Interviewer: The target is the XisI protein from Cyanophyceae: MDTQLKYQGIIKTVLQNHANYRATLPDGYTSQVIFDDERGHYLVLDFGWSGNKYLHATPIHLSLVVDKVWIQCDETEEGIATDLMEAGIPKEDIVLGFRYPKIRKYTGFAVAAPVPPFLDLAPSSIPIVTTIGLKLKHRLQL

The starting nanobody, numbered sequentially along its chain, is: QVQLQESGGGLVQPGGSLRLSCAASGTDLSLAISGWYRQAPGKERELVASIFFRGRTKYAESVEGRFTISRDNVKNTLYLQMNSLKPEDTAMYYCRDFNYNSWGQGTQVTVSS

In silico complex, binder last:
């Protein structure tokens, strides 16, 4: 059984559904998917003009690394992890990539594989900046 | 090929109820976001209810509290329970599958005083 091919299919299905739904929102922004199987990156991208306001945002970014799905960005109300699990990716194969590595063990989701000994980095010396002030555009929801 | 078949529309008095059905084939509704749209004469099609993978639902403000979207994964069928119907609910109702961006043929709902 090729887990990577299975997870790629699930990811594409989930993200395509979200992009298609978001494209129907009355704010008029474009919503599209970008899939890169070679590099294991999968995106929903929102962009364009609504009236006099411009948007460029990546509300969902997933990466697939060694049979684990990393959630790098998730702006969905219910959480994209819920959709991935319902579609068949077990919780132990989902990593909350936007969480600092040291705290992932408290999330109930997977932690990444250990870094090889020769590449072991100081785990807490780098500030966490990626989750602060999620001031990304609020899209109208139905 | 994806096919969506709506049914359950009809003529009803104000305050009445209807349940719309959308039978799907060629797509698995349990693995899709789905929704109900409506289109009144001379107006654009509008989303009135949506249901997500885990069954979370969203409603247009004009129908919230009166309409309920649901899904039967065994029958692969989407439903819209419409209660407390008003004349302004008169429209052609369409189901939509966001996996393939498919539409049904529509079912007419007419609420007459």
């Amino acid at each position: 059984m090729d887990t990577q091919l299975k997870y790629q299919g699930i990811i594409k299905t989930v993200l395509q559904n979200h992009a298609n739904y978001r494209a129907t929102l009355p704010d008029g922004y474009t919503s599209q998917v970008i899939f890169d199987d070679e590099r294991g990156h999968y995106l929903v991208l929102d962009f364009g003009w609504s009236g006099n306001k411009y948007l460029h945002a990546t509300p969902i970014h997933l990466s697939l690394v060694v049979d684990k799905v990393w959630i790098q960005c998730d702006e969905t109300e219910e959480g994209i992890a819920t959709d991935l699990m319902e579609a068949g990716i077990p919780k132990e194969d989902i990593v909350l990539g936007f969480r600092y590595p040291k705290i992932r063990k408290y999330t109930g989701f997977a932690v990444a594989a250990p870094v090889p000994p020769f590449l072991d980095l100081a785990p807490s010396s780098i500030p966490i900046v990626t989750t602060i002030g999620l001031k990304l555009k609020h899209r109208l929801q139905l | 090929q994806v096919q969506l078949q709506e049914s359950g529309g009809g003529l009803v008095q104000p305050g009445g109820s209807l349940r719309l059905s959308c039978a799907a084939s060629g797509t698995d509704l349990s693995l899709a976001i789905s929704g109900w749209y409506r289109q009144a004469p001379g107006k654009e099609r509008e989303l009135v209810a949506s249901i997500f993978f885990r069954g979370r639902t969203k409603y247009a403000e004009s129908v919230e509290g009166r309409f309920t979207i649901s899904r039967d994964n065994v029958k692969n069928t989407l439903y819209l329970q419409m209660n407390s119907l008003k004349p302004e609910d008169t429209a052609m109702y369409y189901c939509r599958d966001f996996n393939y961006n498919s539409w049904g043929q529509g079912t007419q709902v007419t609420v007459s005083s």

Designer: All structures and effects here are computed rather than measured, with each outcome resting on how a prediction model rates the interface.

Interviewer: What does N99L do in the binder's CDR3?

Designer: It brings a predicted gain and becomes the current lead. Asn99 packs and hydrogen-bonds against the target's Asn17. Leucine gives up the side-chain hydrogen bond but also reaches Thr13 and Gln16, while its backbone bonds to both Asn17 and Asn20. Covering more of this helix probably outweighs the losses, which include a bond from the binder's Tyr37 to the target's Thr24.

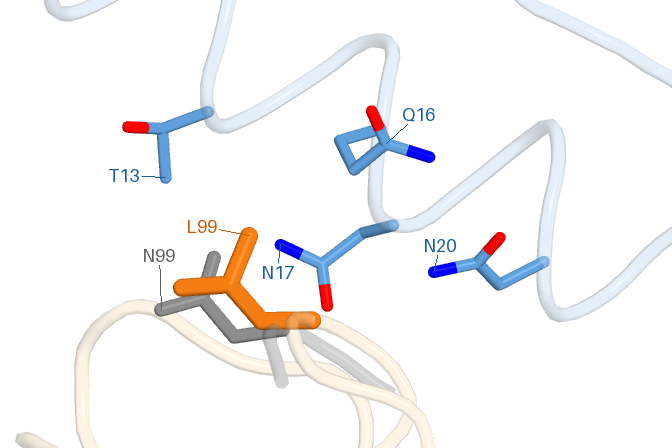
N99L beside target Thr13, Gln16, Asn17 and Asn20, with the old side chain gray, the new one orange and target residues blue. Throughout, dashed lines are the polar contacts of just the one model drawn; the text counts only contacts that most of the models share.

Interviewer: What about F98I, next door?

Designer: The modelled interface deteriorates sharply. Phe98 lies against the target's Asn20 and Tyr21, with a backbone hydrogen bond to Asn20. With isoleucine, the model finds no reliable placement for the binder. A shorter, branched side chain probably cannot replace the ring's broad face.

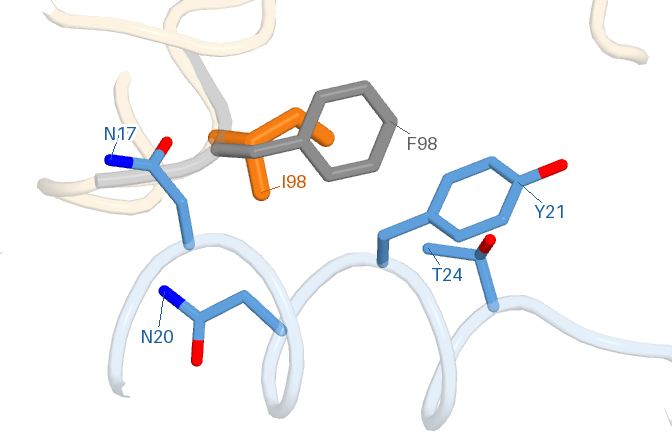
F98I with target Asn17, Asn20, Tyr21 and Thr24.

Interviewer: And I33E, in CDR1?

Designer: That mutant is far less likely to bind, by the model. Ile33 rests on the target's Asn17 and Tyr21, and its backbone bonds to Asn17. Glutamate leaves the docking uncertain, perhaps because it puts a charge where a nonpolar side chain fits closely.

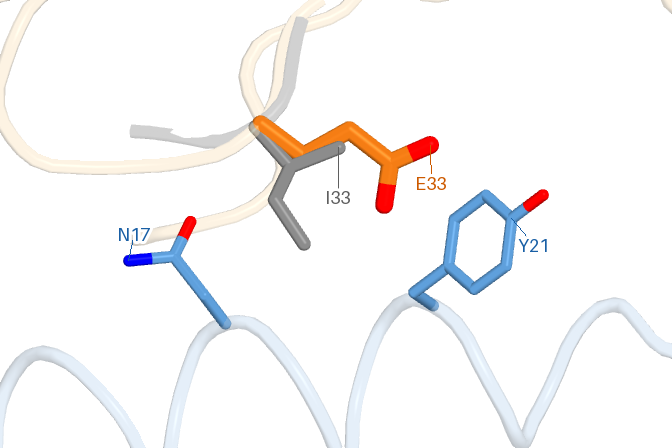
I33E, overlaid on the earlier design's pose, with target Asn17 and Tyr21.

Interviewer: How do S50M and R56D fare together in CDR2?

Designer: The ranking is essentially unchanged, so the current lead stays. Ser50 only grazes the target's Tyr21, whereas methionine packs against it. Arg56 leans on the target's Glu78, but aspartate makes no lasting contact, as might be expected beside another acid. The binder's Ile33 also loses Tyr21. The two mutations may offset each other, or both may matter little.

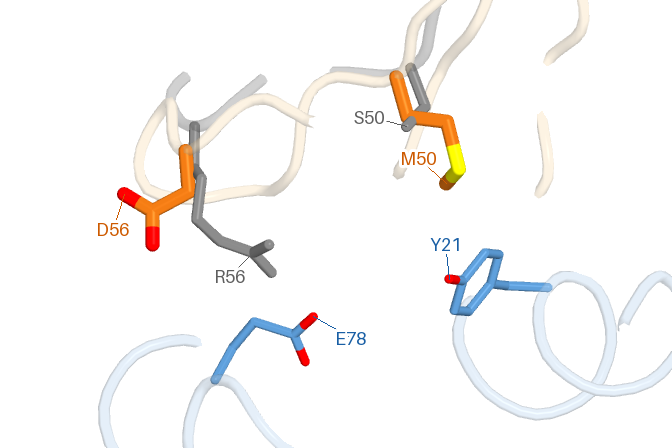
S50M and R56D with target Tyr21 and Glu78.

Interviewer: What happens with F53I, in the same loop?

Designer: Predicted affinity rises, and this becomes the current lead. Phe53 touches the target's Val14, Asn17, Asp83 and Glu86, and isoleucine keeps all but Asn17. The binder's Arg54 lets go of Glu86, but its Ile33 and Phe52 now reach the target's His18, and its Leu31 meets Ala87. The smaller hydrophobic side chain may let its neighbours settle closer.

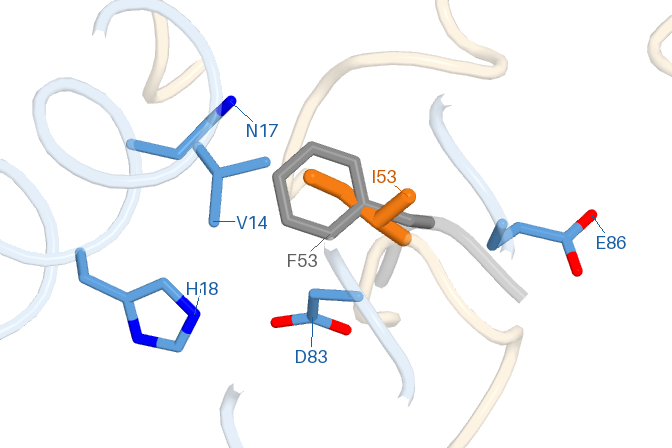
F53I with target Val14, Asn17, His18, Asp83 and Glu86.

Interviewer: How does the binder respond to F98P?

Designer: With a large predicted loss. No dependable pose remains to replace Phe98's contacts with the target's Asn20 and Tyr21. Proline removes the aromatic ring, restricts the backbone and lacks an amide hydrogen, any of which could unsettle this loop.

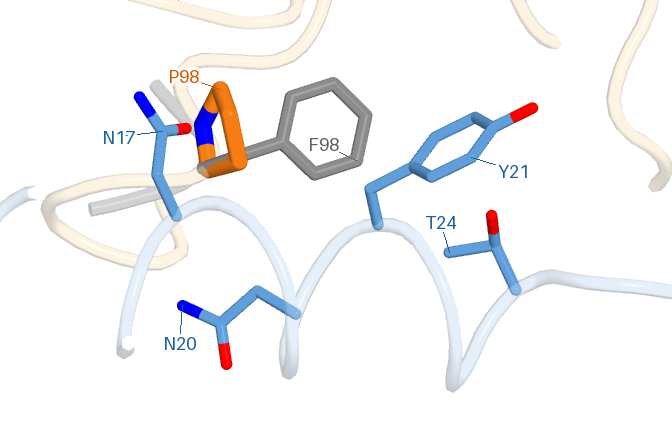
F98P with target Asn17, Asn20, Tyr21 and Thr24.

Interviewer: What does S50R do?

Designer: It ranks much lower. Where serine hardly reaches the target's Tyr21, arginine both packs and hydrogen-bonds against it. However, the binder's Ile33 loses Tyr21, its Arg56 loses a bond to the target's Glu77 backbone, and its Lys58 leaves Glu78. The methionine mutant also displaces Ile33 without an overall penalty, so I suspect arginine's charge or extra bulk. A new hydrogen bond need not mean a better design.

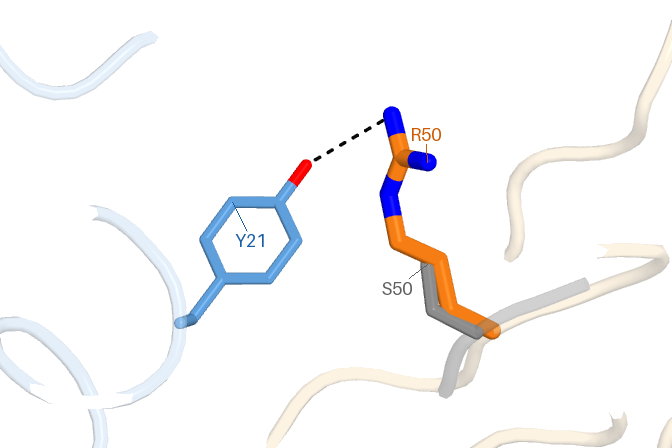
S50R with target Tyr21.

Interviewer: What about pairing L99I with N101D in CDR3?

Designer: Predicted affinity falls steeply. In the current lead, Leu99 spans the target's Thr13, Gln16 and Asn17, and Asn101 rests on Asn20. The mutant has no trustworthy pose. Isoleucine branches closer to the backbone and aspartate adds a charge, but I cannot assign the loss to either alone.

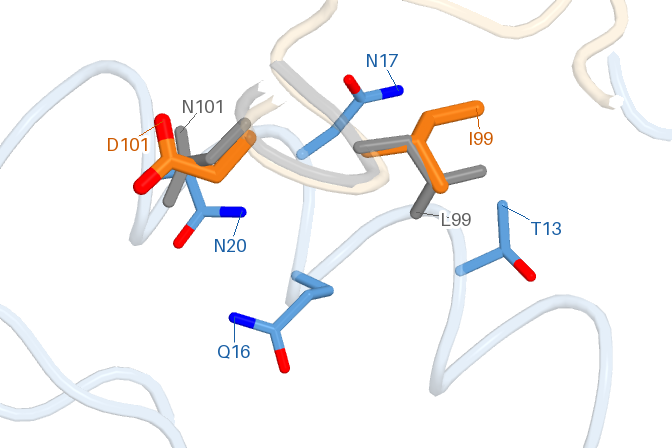
L99I and N101D with target Thr13, Gln16, Asn17 and Asn20.

Interviewer: And I33L in the binder?

Designer: The modelled interface deteriorates badly. Leucine keeps the backbone bond to the target's Asn17 and the packing on Asn17 and Tyr21, but misses His18, which isoleucine reaches. The binder's Arg54 even gains a bond to the target's Thr82. Such modest differences do not fully explain the drop, though they suggest that shape matters here as well as hydrophobicity.

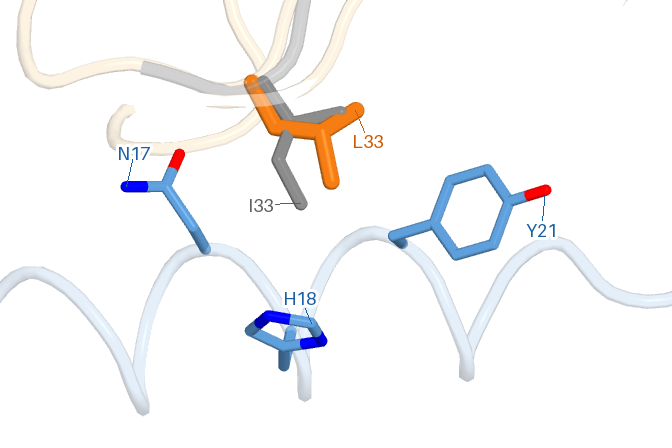
I33L with target Asn17, His18 and Tyr21.

Interviewer: What is the outcome for F98G in CDR3?

Designer: A large predicted loss. Glycine retains the backbone bond to the target's Asn20, but the ring's packing on Asn20 and Tyr21 disappears. The binder's Leu31, Phe52 and Ile53 also lose the target's Ala87, His18 and Val14, respectively, although framework Tyr37 picks up Thr24. The ring seems to help seat the whole binder, which the backbone bond alone cannot do.

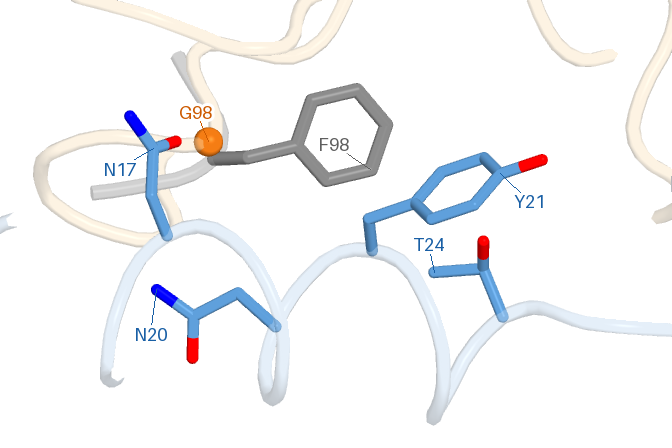
F98G with target Asn17, Asn20, Tyr21 and Thr24.

Interviewer: How about I33N together with L99I?

Designer: By the model, binding becomes much less likely. The binder's Ile33 and Leu99 both pack on the target's Asn17 and bond to it through their backbones. With one made polar and the other reshaped, no convincing complex emerges. Both mutants containing L99I carry a second mutation, so its own effect remains unknown.

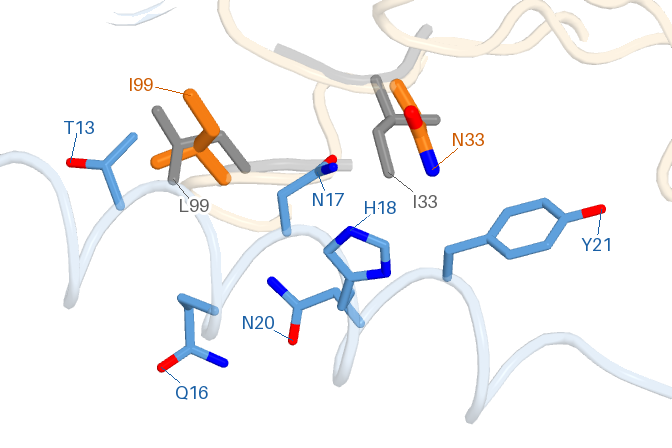
I33N and L99I with target Thr13, Gln16, Asn17, His18, Asn20 and Tyr21.

Interviewer: What does L99F do by itself?

Designer: It ranks far below the current lead. Leucine lies along the target's Thr13, Gln16 and Asn17, but phenylalanine leaves the binder's position unresolved. The rigid ring may be too bulky to allow the close backbone approach to Asn17 and Asn20.

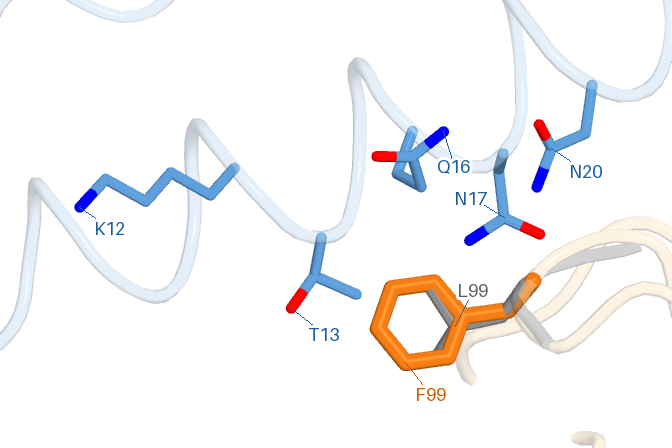
L99F with target Lys12, Thr13, Gln16, Asn17 and Asn20.

Interviewer: And the binder's F98L?

Designer: Predicted affinity drops heavily, and the model cannot settle on a pose. Leucine is hydrophobic, but lacks the flat surface that Phe98 presents to the target's Asn20 and Tyr21. Together with isoleucine, proline and glycine, it points to a need for the ring's size and shape.

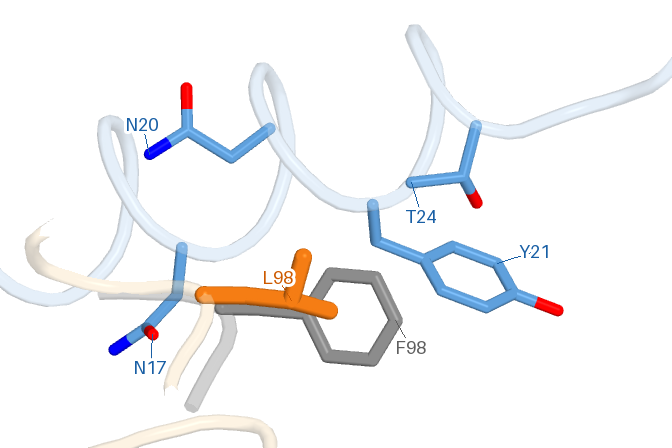
F98L with target Asn17, Asn20, Tyr21 and Thr24.

Interviewer: What comes of R54S with R56N in CDR2?

Designer: The modelled interface improves, and both carry forward in the current lead. Arg54 packs only on the target's Thr82. Serine keeps that contact and adds Asp83, hydrogen-bonding to it through both backbone and side chain. Arg56 touches the target's Glu77 and bonds to its backbone, whereas asparagine bonds to the backbone of Glu78. The binder's Phe98 also gains the target's Thr24. Short polar residues may fit this acidic patch better than long positive ones, though the credit belongs to the pair.

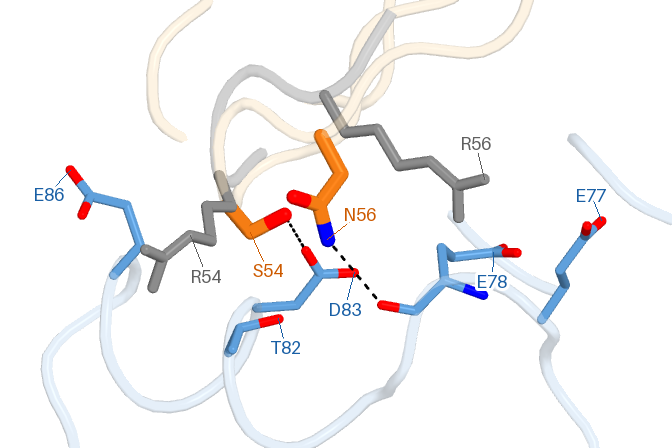
R54S and R56N with target Glu77, Glu78, Thr82, Asp83 and Glu86.

Interviewer: What about F52N, nearby?

Designer: That gives a large predicted loss. Phe52 bridges the target's His18, Tyr21 and Glu78, and with asparagine the model has no credible docking. A small polar amide probably cannot fill the space between those residues as the ring does.

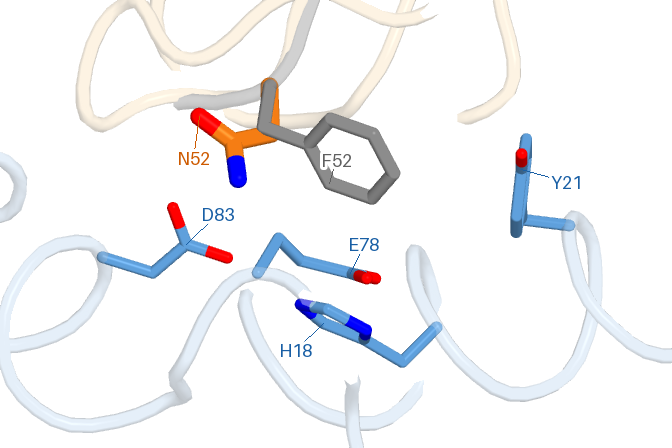
F52N, overlaid on the earlier design's pose, with target His18, Tyr21, Glu78 and Asp83.

Interviewer: And F52M combined with F98I?

Designer: The mutant ranks much lower, with no reliable pose. It removes both binder rings that contact the target's Tyr21, one also reaching His18 and Glu78, the other Asn20 and Thr24. F98I alone causes a large predicted loss in an earlier lead, so this says little about methionine at position 52.

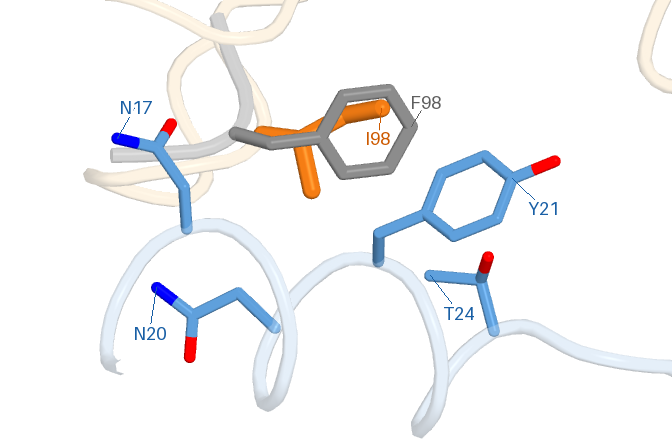
F98I, overlaid on the earlier design's pose, with target Asn17, Asn20, Tyr21 and Thr24.

Interviewer: Which design comes out best overall?

Designer: The one carrying N99L, F53I, R54S and R56N, which ranks far above the start and has a confidently predicted interface: QVQLQESGGGLVQPGGSLRLSCAASGTDLSLAISGWYRQAPGKERELVASIFISGNTKYAESVEGRFTISRDNVKNTLYLQMNSLKPEDTAMYYCRDFLYNSWGQGTQVTVSS

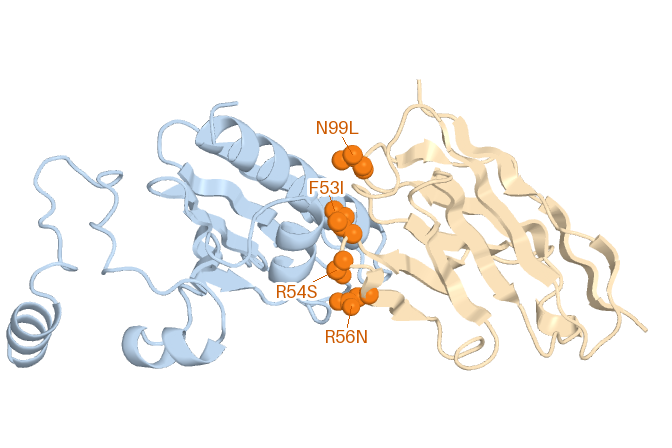
The final complex, with the target pale blue, the binder pale orange and side chains that differ from the start as orange spheres.

Interviewer: So what does this target want from a binder?

Designer: The predictions favor close, largely hydrophobic packing along the target helix from Thr13 to Thr24. On the binder, that means phenylalanines at 52 and 98 against the target's Tyr21, isoleucine at 33 against Asn17, His18 and Tyr21, and leucine at 99 over Thr13, Gln16 and Asn17. Backbone hydrogen bonds from binder positions 31, 33, 98 and 99 to the target's Asn17 and Asn20 accompany that packing.

Toward the target's acidic side, they favor isoleucine at binder position 53, between Val14, Asp83 and Glu86, and the pairing of Ser54 and Asn56, which bond to Asp83 and the Glu78 backbone. The binder's Lys58 forms a salt bridge with the target's Glu77, though no mutant tests its value.

They argue against smaller, nonaromatic residues at binder position 98, asparagine at 52, phenylalanine at 99, arginine at 50, and glutamate or even leucine at 33. Along this helix, the model appears to reward a precise fit more than hydrophobicity alone.